# An antibody Fv against a GyrI-like domain

A tyrosine on one of the target's strands marks this site, offering both its ring and its backbone to the antibody's CDR-H3 loop. The target is a GyrI-like small molecule binding domain-containing protein from a Clostridiales bacterium.

Target sequence: MAKKKNPPAHPKVRFVSIAERLSVQTLHIGPYSEETENIKNLHRFAEIEGYSLIGKHHEIYLSDARKTAPGKLRTIIRQPVEKA

Starting Fv: VH: QVQLVQSGAEVKKPGASVKVSCKASGYSFTIYGVHWVRQAPGQGLEWMGTILPVDGYTNYAQKFQGRVSMTRDTSTSTVYMELSSLRYEDTAVYYCARELLIPLDEGKYMNLDALDYWGQGTLVTVSS VL: QSVLTQPASVSGSPGQSITISCTGTSSDVGRLDSVSWYQQHPGKAPKLMIYEVSKRPSGVSSRFSGSKSGNTASLTISGLQAEDEADYYCFSPANEDTDVFGGGTKLTVL

Structure prediction before any mutation:
Amino acid sequence: MAKKKNPPAHPKVRFVSIAERLSVQTLHIGPYSEETENIKNLHRFAEIEGYSLIGKHHEIYLSDARKTAPGKLRTIIRQPVEKA
Amino acid sequence: QVQLVQSGAEVKKPGASVKVSCKASGYSFTIYGVHWVRQAPGQGLEWMGTILPVDGYTNYAQKFQGRVSMTRDTSTSTVYMELSSLRYEDTAVYYCARELLIPLDEGKYMNLDALDYWGQGTLVTVSS
Amino acid sequence: QSVLTQPASVSGSPGQSITISCTGTSSDVGRLDSVSWYQQHPGKAPKLMIYEVSKRPSGVSSRFSGSKSGNTASLTISGLQAEDEADYYCFSPANEDTDVFGGGTKLTVL
């Protein structure tokens, strides 16, 4: 974030760009508590394809859990990677 | 820069169908939901439905169930809205609009039912 | 007829503050916790002014603010300017993963 005359309030909290990086990705449909197997499978896929993981995976919620039934929740799980 | 560029104006007869396209650029197409909204001449905004480009999942307003179909093509970053069995009252400007994405926590983001970027609109005229 | 009711029109003079209301008239719209507001000038696409009741997107003047109380959300425009003359719509999630717009309010700056 470029510096300003007036310091912004926590730019990471208010304004975040999702940087385009090489990633592996999957769509999880269902309760958040059932994501663990999809995350493991995603990481295994990257490993088998000869990639190393960069940092933490990201979760992008396409449904609002306050309003959408758990079985209909859609969440993108996206893991940045690089060639091993 | 984010852009949503829609197809050009259409003139259709009653009973026909129309398919409007909305090409997205300047952002990661599959992580944002897209809404379709129309506006008849001199009238307010009317929500038609939502499509999730990641898997093509849709939700439609009850009024349009059975007449509307929303699709996407991830290879061209384009969403489509098709409205069938057109009537005179379907004369309107049709907009596509993208969901706002906000951060919640480190590495966690959420699409909101708030529409931060809009296409330019497509006039569809239903006339004999 | 929308399940979100807005006044058909409001007016104010330059420099004044005005408030546009958006009232839920059906259980389908809940408590209006996720209301957004849009400004539309004639012949133009709508512009997002407020989301999540009270938050402003980057590039929207701090003269625009939002709030809610009970089943009513409000958009307040302070320091009214001629360019604020436009139509304003509230927008909210409804039941079953659907959404709804309010009927719209024409703001006239006199």

All structures and binding changes here come from a computer model's assessment of each interface, not from measurement. Antibody residues are labelled heavy or light and numbered sequentially along each chain; unlabelled residues belong to the target. Each mutant is compared with the parent sequence, the best design up to that point.

## CDR-H2 and the target's strands

Heavy Asp55 lies against Leu27 and forms a salt bridge with Arg74. What does heavy Asp55 to Thr do?

Result: The mutant ranks far worse. The model cannot place it reliably, so its contacts are unknown, but losing the charge that pairs with Arg74 is a likely cause.

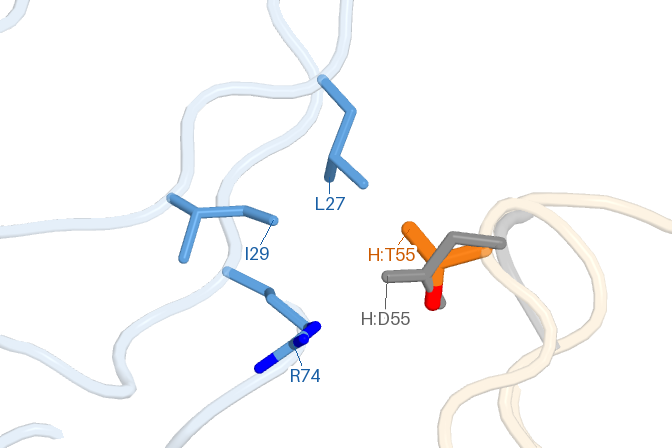
Heavy Asp55 to Thr, overlaid on the parent's pose, with the old side chain gray, the new one orange, and target Leu27, Ile29 and Arg74 blue. These views use one predicted model apiece and draw its polar contacts as dashes; the text follows the consensus of the predictions, so the two can differ.

Heavy Tyr109 touches Val16, Ile18, His58 and Ile60, and makes backbone hydrogen bonds with Glu59 and Tyr61. How does heavy Tyr109 to Leu fare?

Result: It ranks about the same and is not kept. Leucine preserves all but the His58 contact, and the pose shifts, adding salt bridges to Lys67 elsewhere. The aromatic ring seems dispensable.

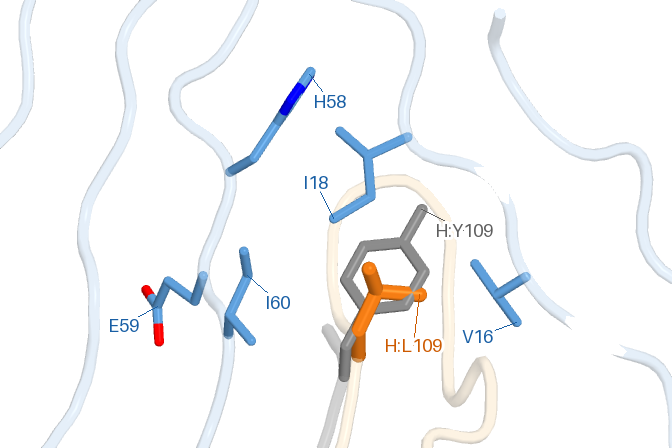
Heavy Tyr109 to Leu, with target Val16, Ile18, His58, Glu59 and Ile60.

Heavy Leu52 rests on Leu62 and Arg74. What about heavy Leu52 to Ile?

Result: The predicted effect is neutral, and the parent sequence stands. Isoleucine touches only Leu62, suggesting that this position's contact with Arg74 matters little.

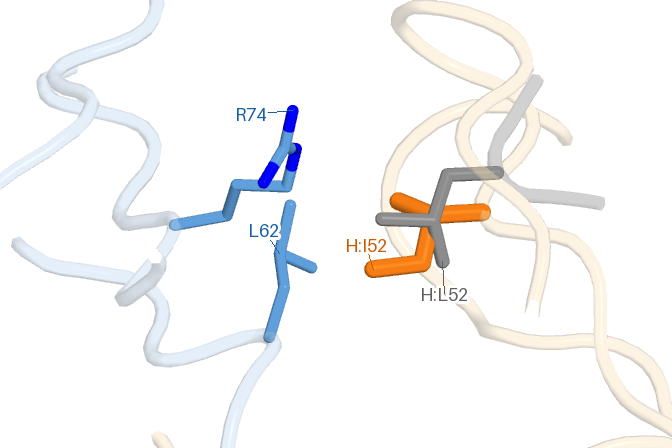
Heavy Leu52 to Ile, beside target Leu62 and Arg74.

## CDR-H3 and the neighbouring light chain

Heavy Leu104 contacts Tyr61, while light Ser34 only grazes Arg66. What happens with heavy Leu104 to Val plus light Ser34 to Met?

Result: This is a better predicted binder, and both replacements enter the parent sequence. Valine touches Pro8 as well as Tyr61, and methionine reaches Asp64 and Lys67 in a target loop. Elsewhere, heavy Asp113 gains a salt bridge with Lys67 and light Arg31 a hydrogen bond to the Arg66 backbone, while light Asp97 leaves Thr68. Fuller coverage of the loop may explain the gain, though neither replacement can be credited alone.

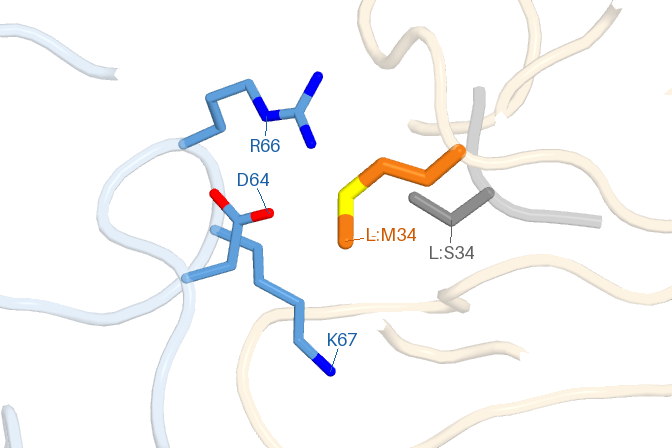
Light Ser34 to Met, with target Asp64, Arg66 and Lys67.

Heavy Gly107 pairs its backbone with that of Glu59. What is the effect of heavy Gly107 to Thr?

Result: The ranking hardly moves, so glycine stays. Threonine keeps the hydrogen bond and touches His58, perhaps offset by lost contacts between heavy Ser28 and Glu20 and between heavy Val104 and Tyr61.

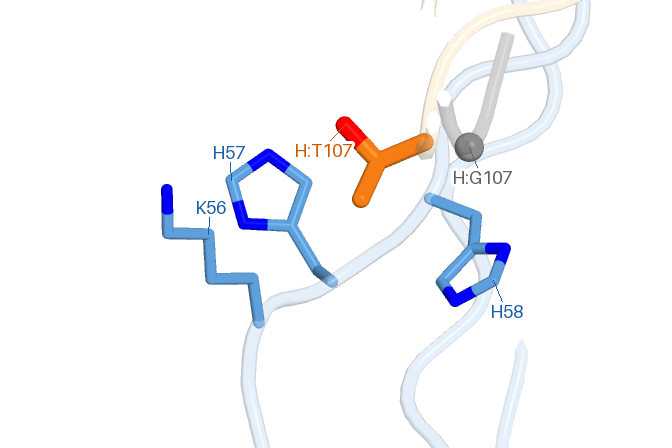
Heavy Gly107 to Thr, near target Lys56, His57 and His58.

Heavy Met110 leans on Tyr61, and light Ser58 brushes Phe15. How do heavy Met110 to Trp and light Ser58 to Asp fare together?

Result: The pair ranks worse and is dropped. Tryptophan still meets Tyr61, and aspartate skims Lys12 and Val13, but heavy Val104 loses Tyr61, light Met34 loses Lys67 and heavy Ser28 loses Glu20. The bulky ring may disturb its neighbours, although either replacement could be responsible.

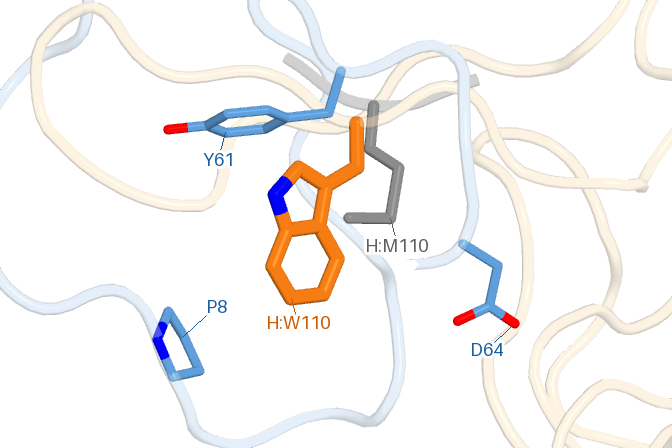
Heavy Met110 to Trp, with target Pro8, Tyr61 and Asp64.

Heavy Asn111 touches Leu62 and shares a backbone hydrogen bond with Tyr61. What follows from heavy Asn111 to Ile?

Result: The predicted effect is negative, and asparagine stays. Both contacts survive, yet heavy Leu52 loses Leu62 and Arg74, and heavy Ile31 loses Ile76. A side chain branched close to the backbone may nudge the adjacent loops away.

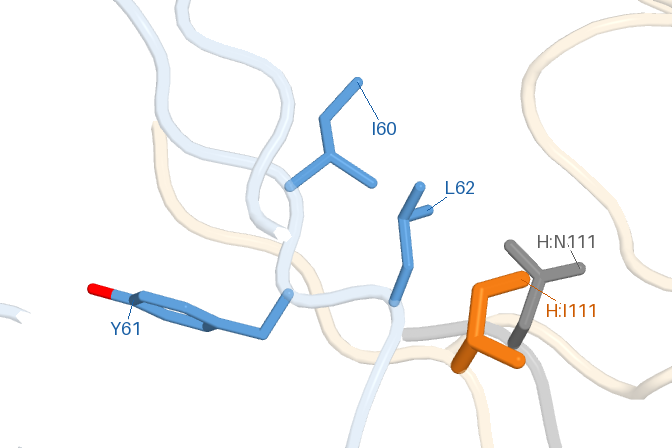
Heavy Asn111 to Ile, beside target Ile60, Tyr61 and Leu62.

Back at heavy Gly107, with its backbone bond to Glu59, what does heavy Gly107 to Ala do?

Result: It ranks level with the parent sequence and is set aside. Alanine retains the bond and touches His58, while heavy Glu106 gains a salt bridge with Lys56. As with threonine, the backbone appears to count more than the side chain.

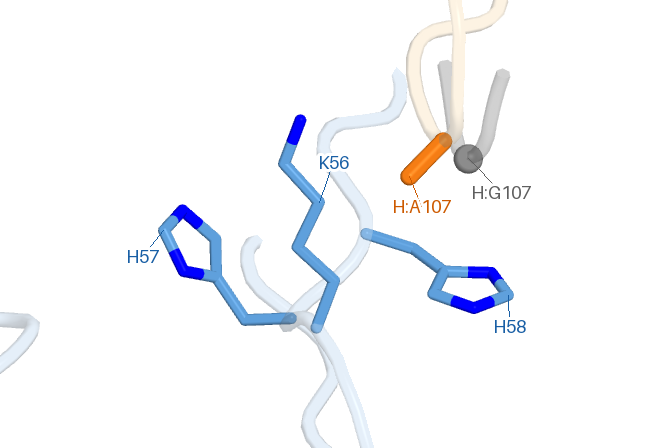
Heavy Gly107 to Ala, near target Lys56, His57 and His58.

Heavy Pro103 sits against Val16. How does heavy Pro103 to Asp compare?

Result: Predicted binding is essentially unchanged, and proline remains. Aspartate finds no steady partner, heavy Val104 leaves Tyr61 and heavy Lys108 leaves Glu59, so these contacts probably contribute little.

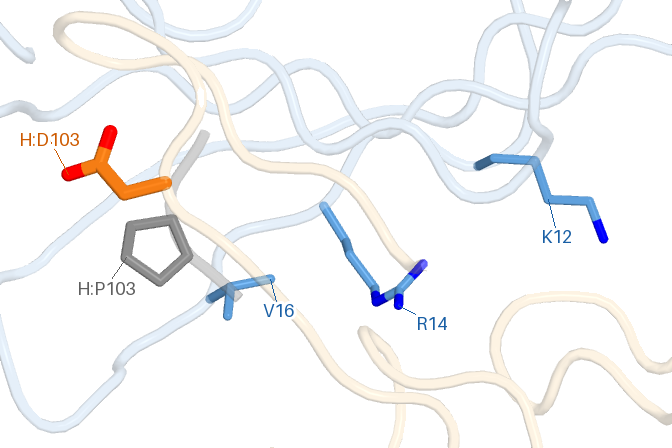
Heavy Pro103 to Asp, with target Lys12, Arg14 and Val16.

Heavy Asp116 touches Phe15. What comes of heavy Asp116 to Trp?

Result: The mutant is a comparable predicted binder and is not adopted. Tryptophan also touches Phe15, but any benefit from pairing rings may be cancelled as heavy Ser28 loses Glu20 and heavy Tyr109 loses Ile60.

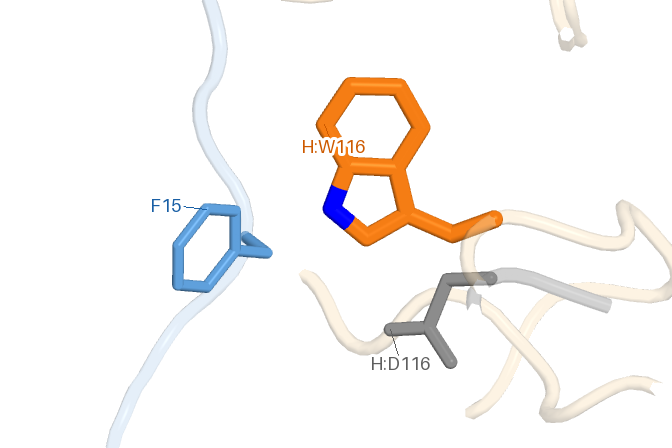
Heavy Asp116 to Trp, beside target Phe15.

## CDR-H1 and CDR-H2

Heavy Ile31 lies against Ile18, Ile60 and Ile76. What does heavy Ile31 to Asp change?

Result: The mutant ranks better and becomes the parent sequence. In a shifted pose, aspartate keeps Ile60 and forms a salt bridge with Arg78. That charge pair probably outweighs the lost hydrophobic contacts, including that of heavy Leu101 with Ile18.

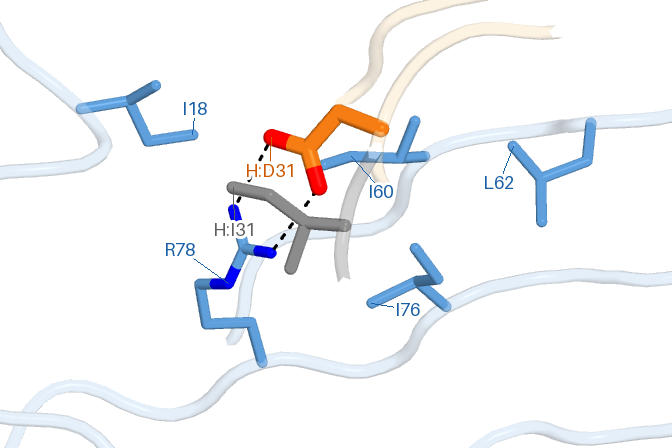
Heavy Ile31 to Asp, with target Ile18, Ile60, Leu62, Ile76 and Arg78.

Heavy Tyr57 rests on Arg74. Where does heavy Tyr57 to His rank?

Result: It ranks about the same, so tyrosine stays. The pose shifts, and histidine both touches Arg74 and hydrogen bonds to it. Either ring seems adequate here.

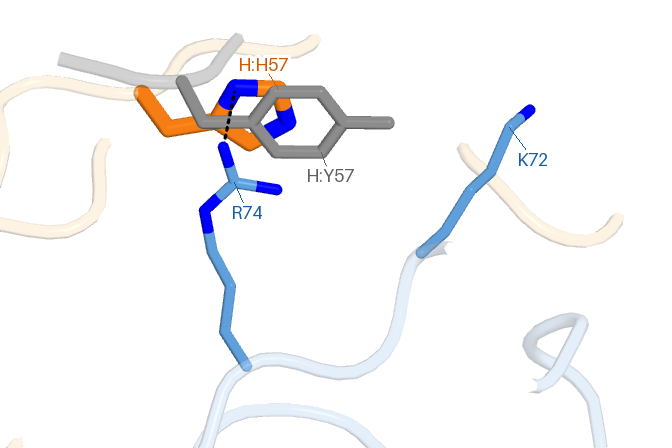
Heavy Tyr57 to His, near target Lys72 and Arg74.

## Tyr61 and the loop that follows it

Heavy Met110 contacts Tyr61. How does heavy Met110 to Gln fare?

Result: The predicted effect is positive, and the replacement is carried forward. With a shift in pose, glutamine keeps Tyr61, reaches Asp64 and hydrogen bonds to the Ser63 backbone. It likely suits this polar loop by adding an amide while keeping methionine's reach.

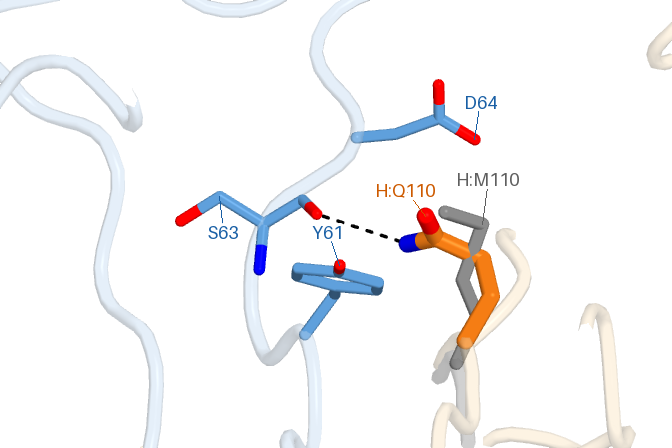
Heavy Met110 to Gln, with target Tyr61, Ser63 and Asp64.

Light Glu52 forms a salt bridge with Arg66. What happens with light Glu52 to Asp?

Result: No real difference is predicted, and glutamate is retained. The shorter acid makes the same bridge, suggesting some latitude in length.

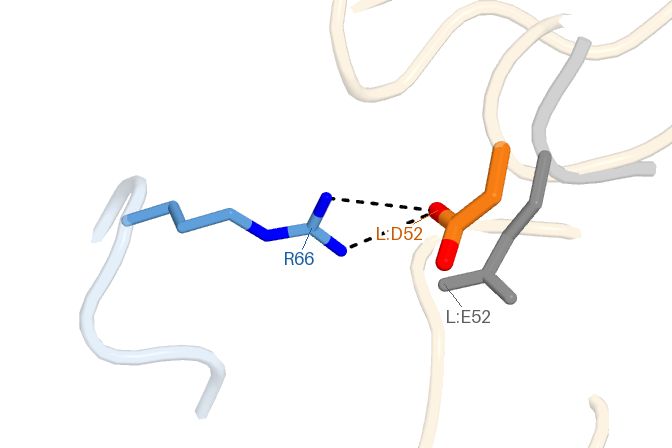
Light Glu52 to Asp, beside target Arg66.

Light Met34 now touches Asp64, Arg66 and Lys67. What is the effect of light Met34 to Tyr?

Result: This is a poorer predicted binder, so methionine stays. Tyrosine contacts and hydrogen bonds to Asp64 and Arg66, but loses Lys67. A flexible chain may follow this loop better than a rigid ring.

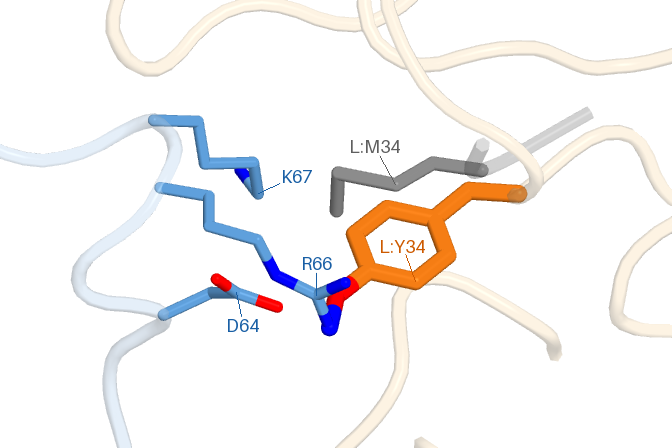
Light Met34 to Tyr, with target Asp64, Arg66 and Lys67.

## The whole interface

The best design combines heavy Ile31 to Asp, heavy Leu104 to Val, heavy Met110 to Gln and light Ser34 to Met. It ranks far better than the start, and its interface is predicted with confidence.

Final Fv: VH: QVQLVQSGAEVKKPGASVKVSCKASGYSFTDYGVHWVRQAPGQGLEWMGTILPVDGYTNYAQKFQGRVSMTRDTSTSTVYMELSSLRYEDTAVYYCARELLIPVDEGKYQNLDALDYWGQGTLVTVSS VL: QSVLTQPASVSGSPGQSITISCTGTSSDVGRLDMVSWYQQHPGKAPKLMIYEVSKRPSGVSSRFSGSKSGNTASLTISGLQAEDEADYYCFSPANEDTDVFGGGTKLTVL

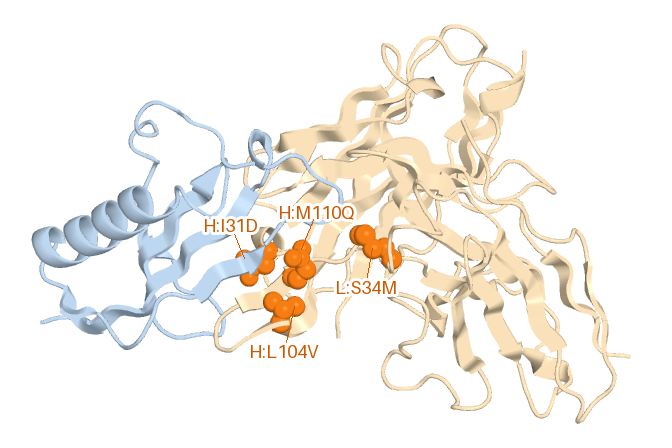
The final complex, with the target pale blue, the antibody pale orange and side chains that differ from the start as orange spheres.

The predictions favor a CDR-H3 whose backbone pairs with Glu59 and Tyr61 through heavy positions 107, 109 and 111. Beside it, they favor acids at heavy 55 and heavy 31, facing Arg74 and Arg78, with hydrophobic side chains at heavy 52 and heavy 54 covering Leu27, Leu62 and Ile76. The loop from Ser63 to Lys67 appears to suit slender, flexible side chains, glutamine at heavy 110 and methionine at light 34, with nearby acids meeting Arg66 and Lys67.

The predictions argue against removing the acid at heavy 55, placing isoleucine at heavy 111, or putting a large ring at light 34 and possibly heavy 110. Extra contacts or hydrogen bonds alone do not guarantee a better predicted binder.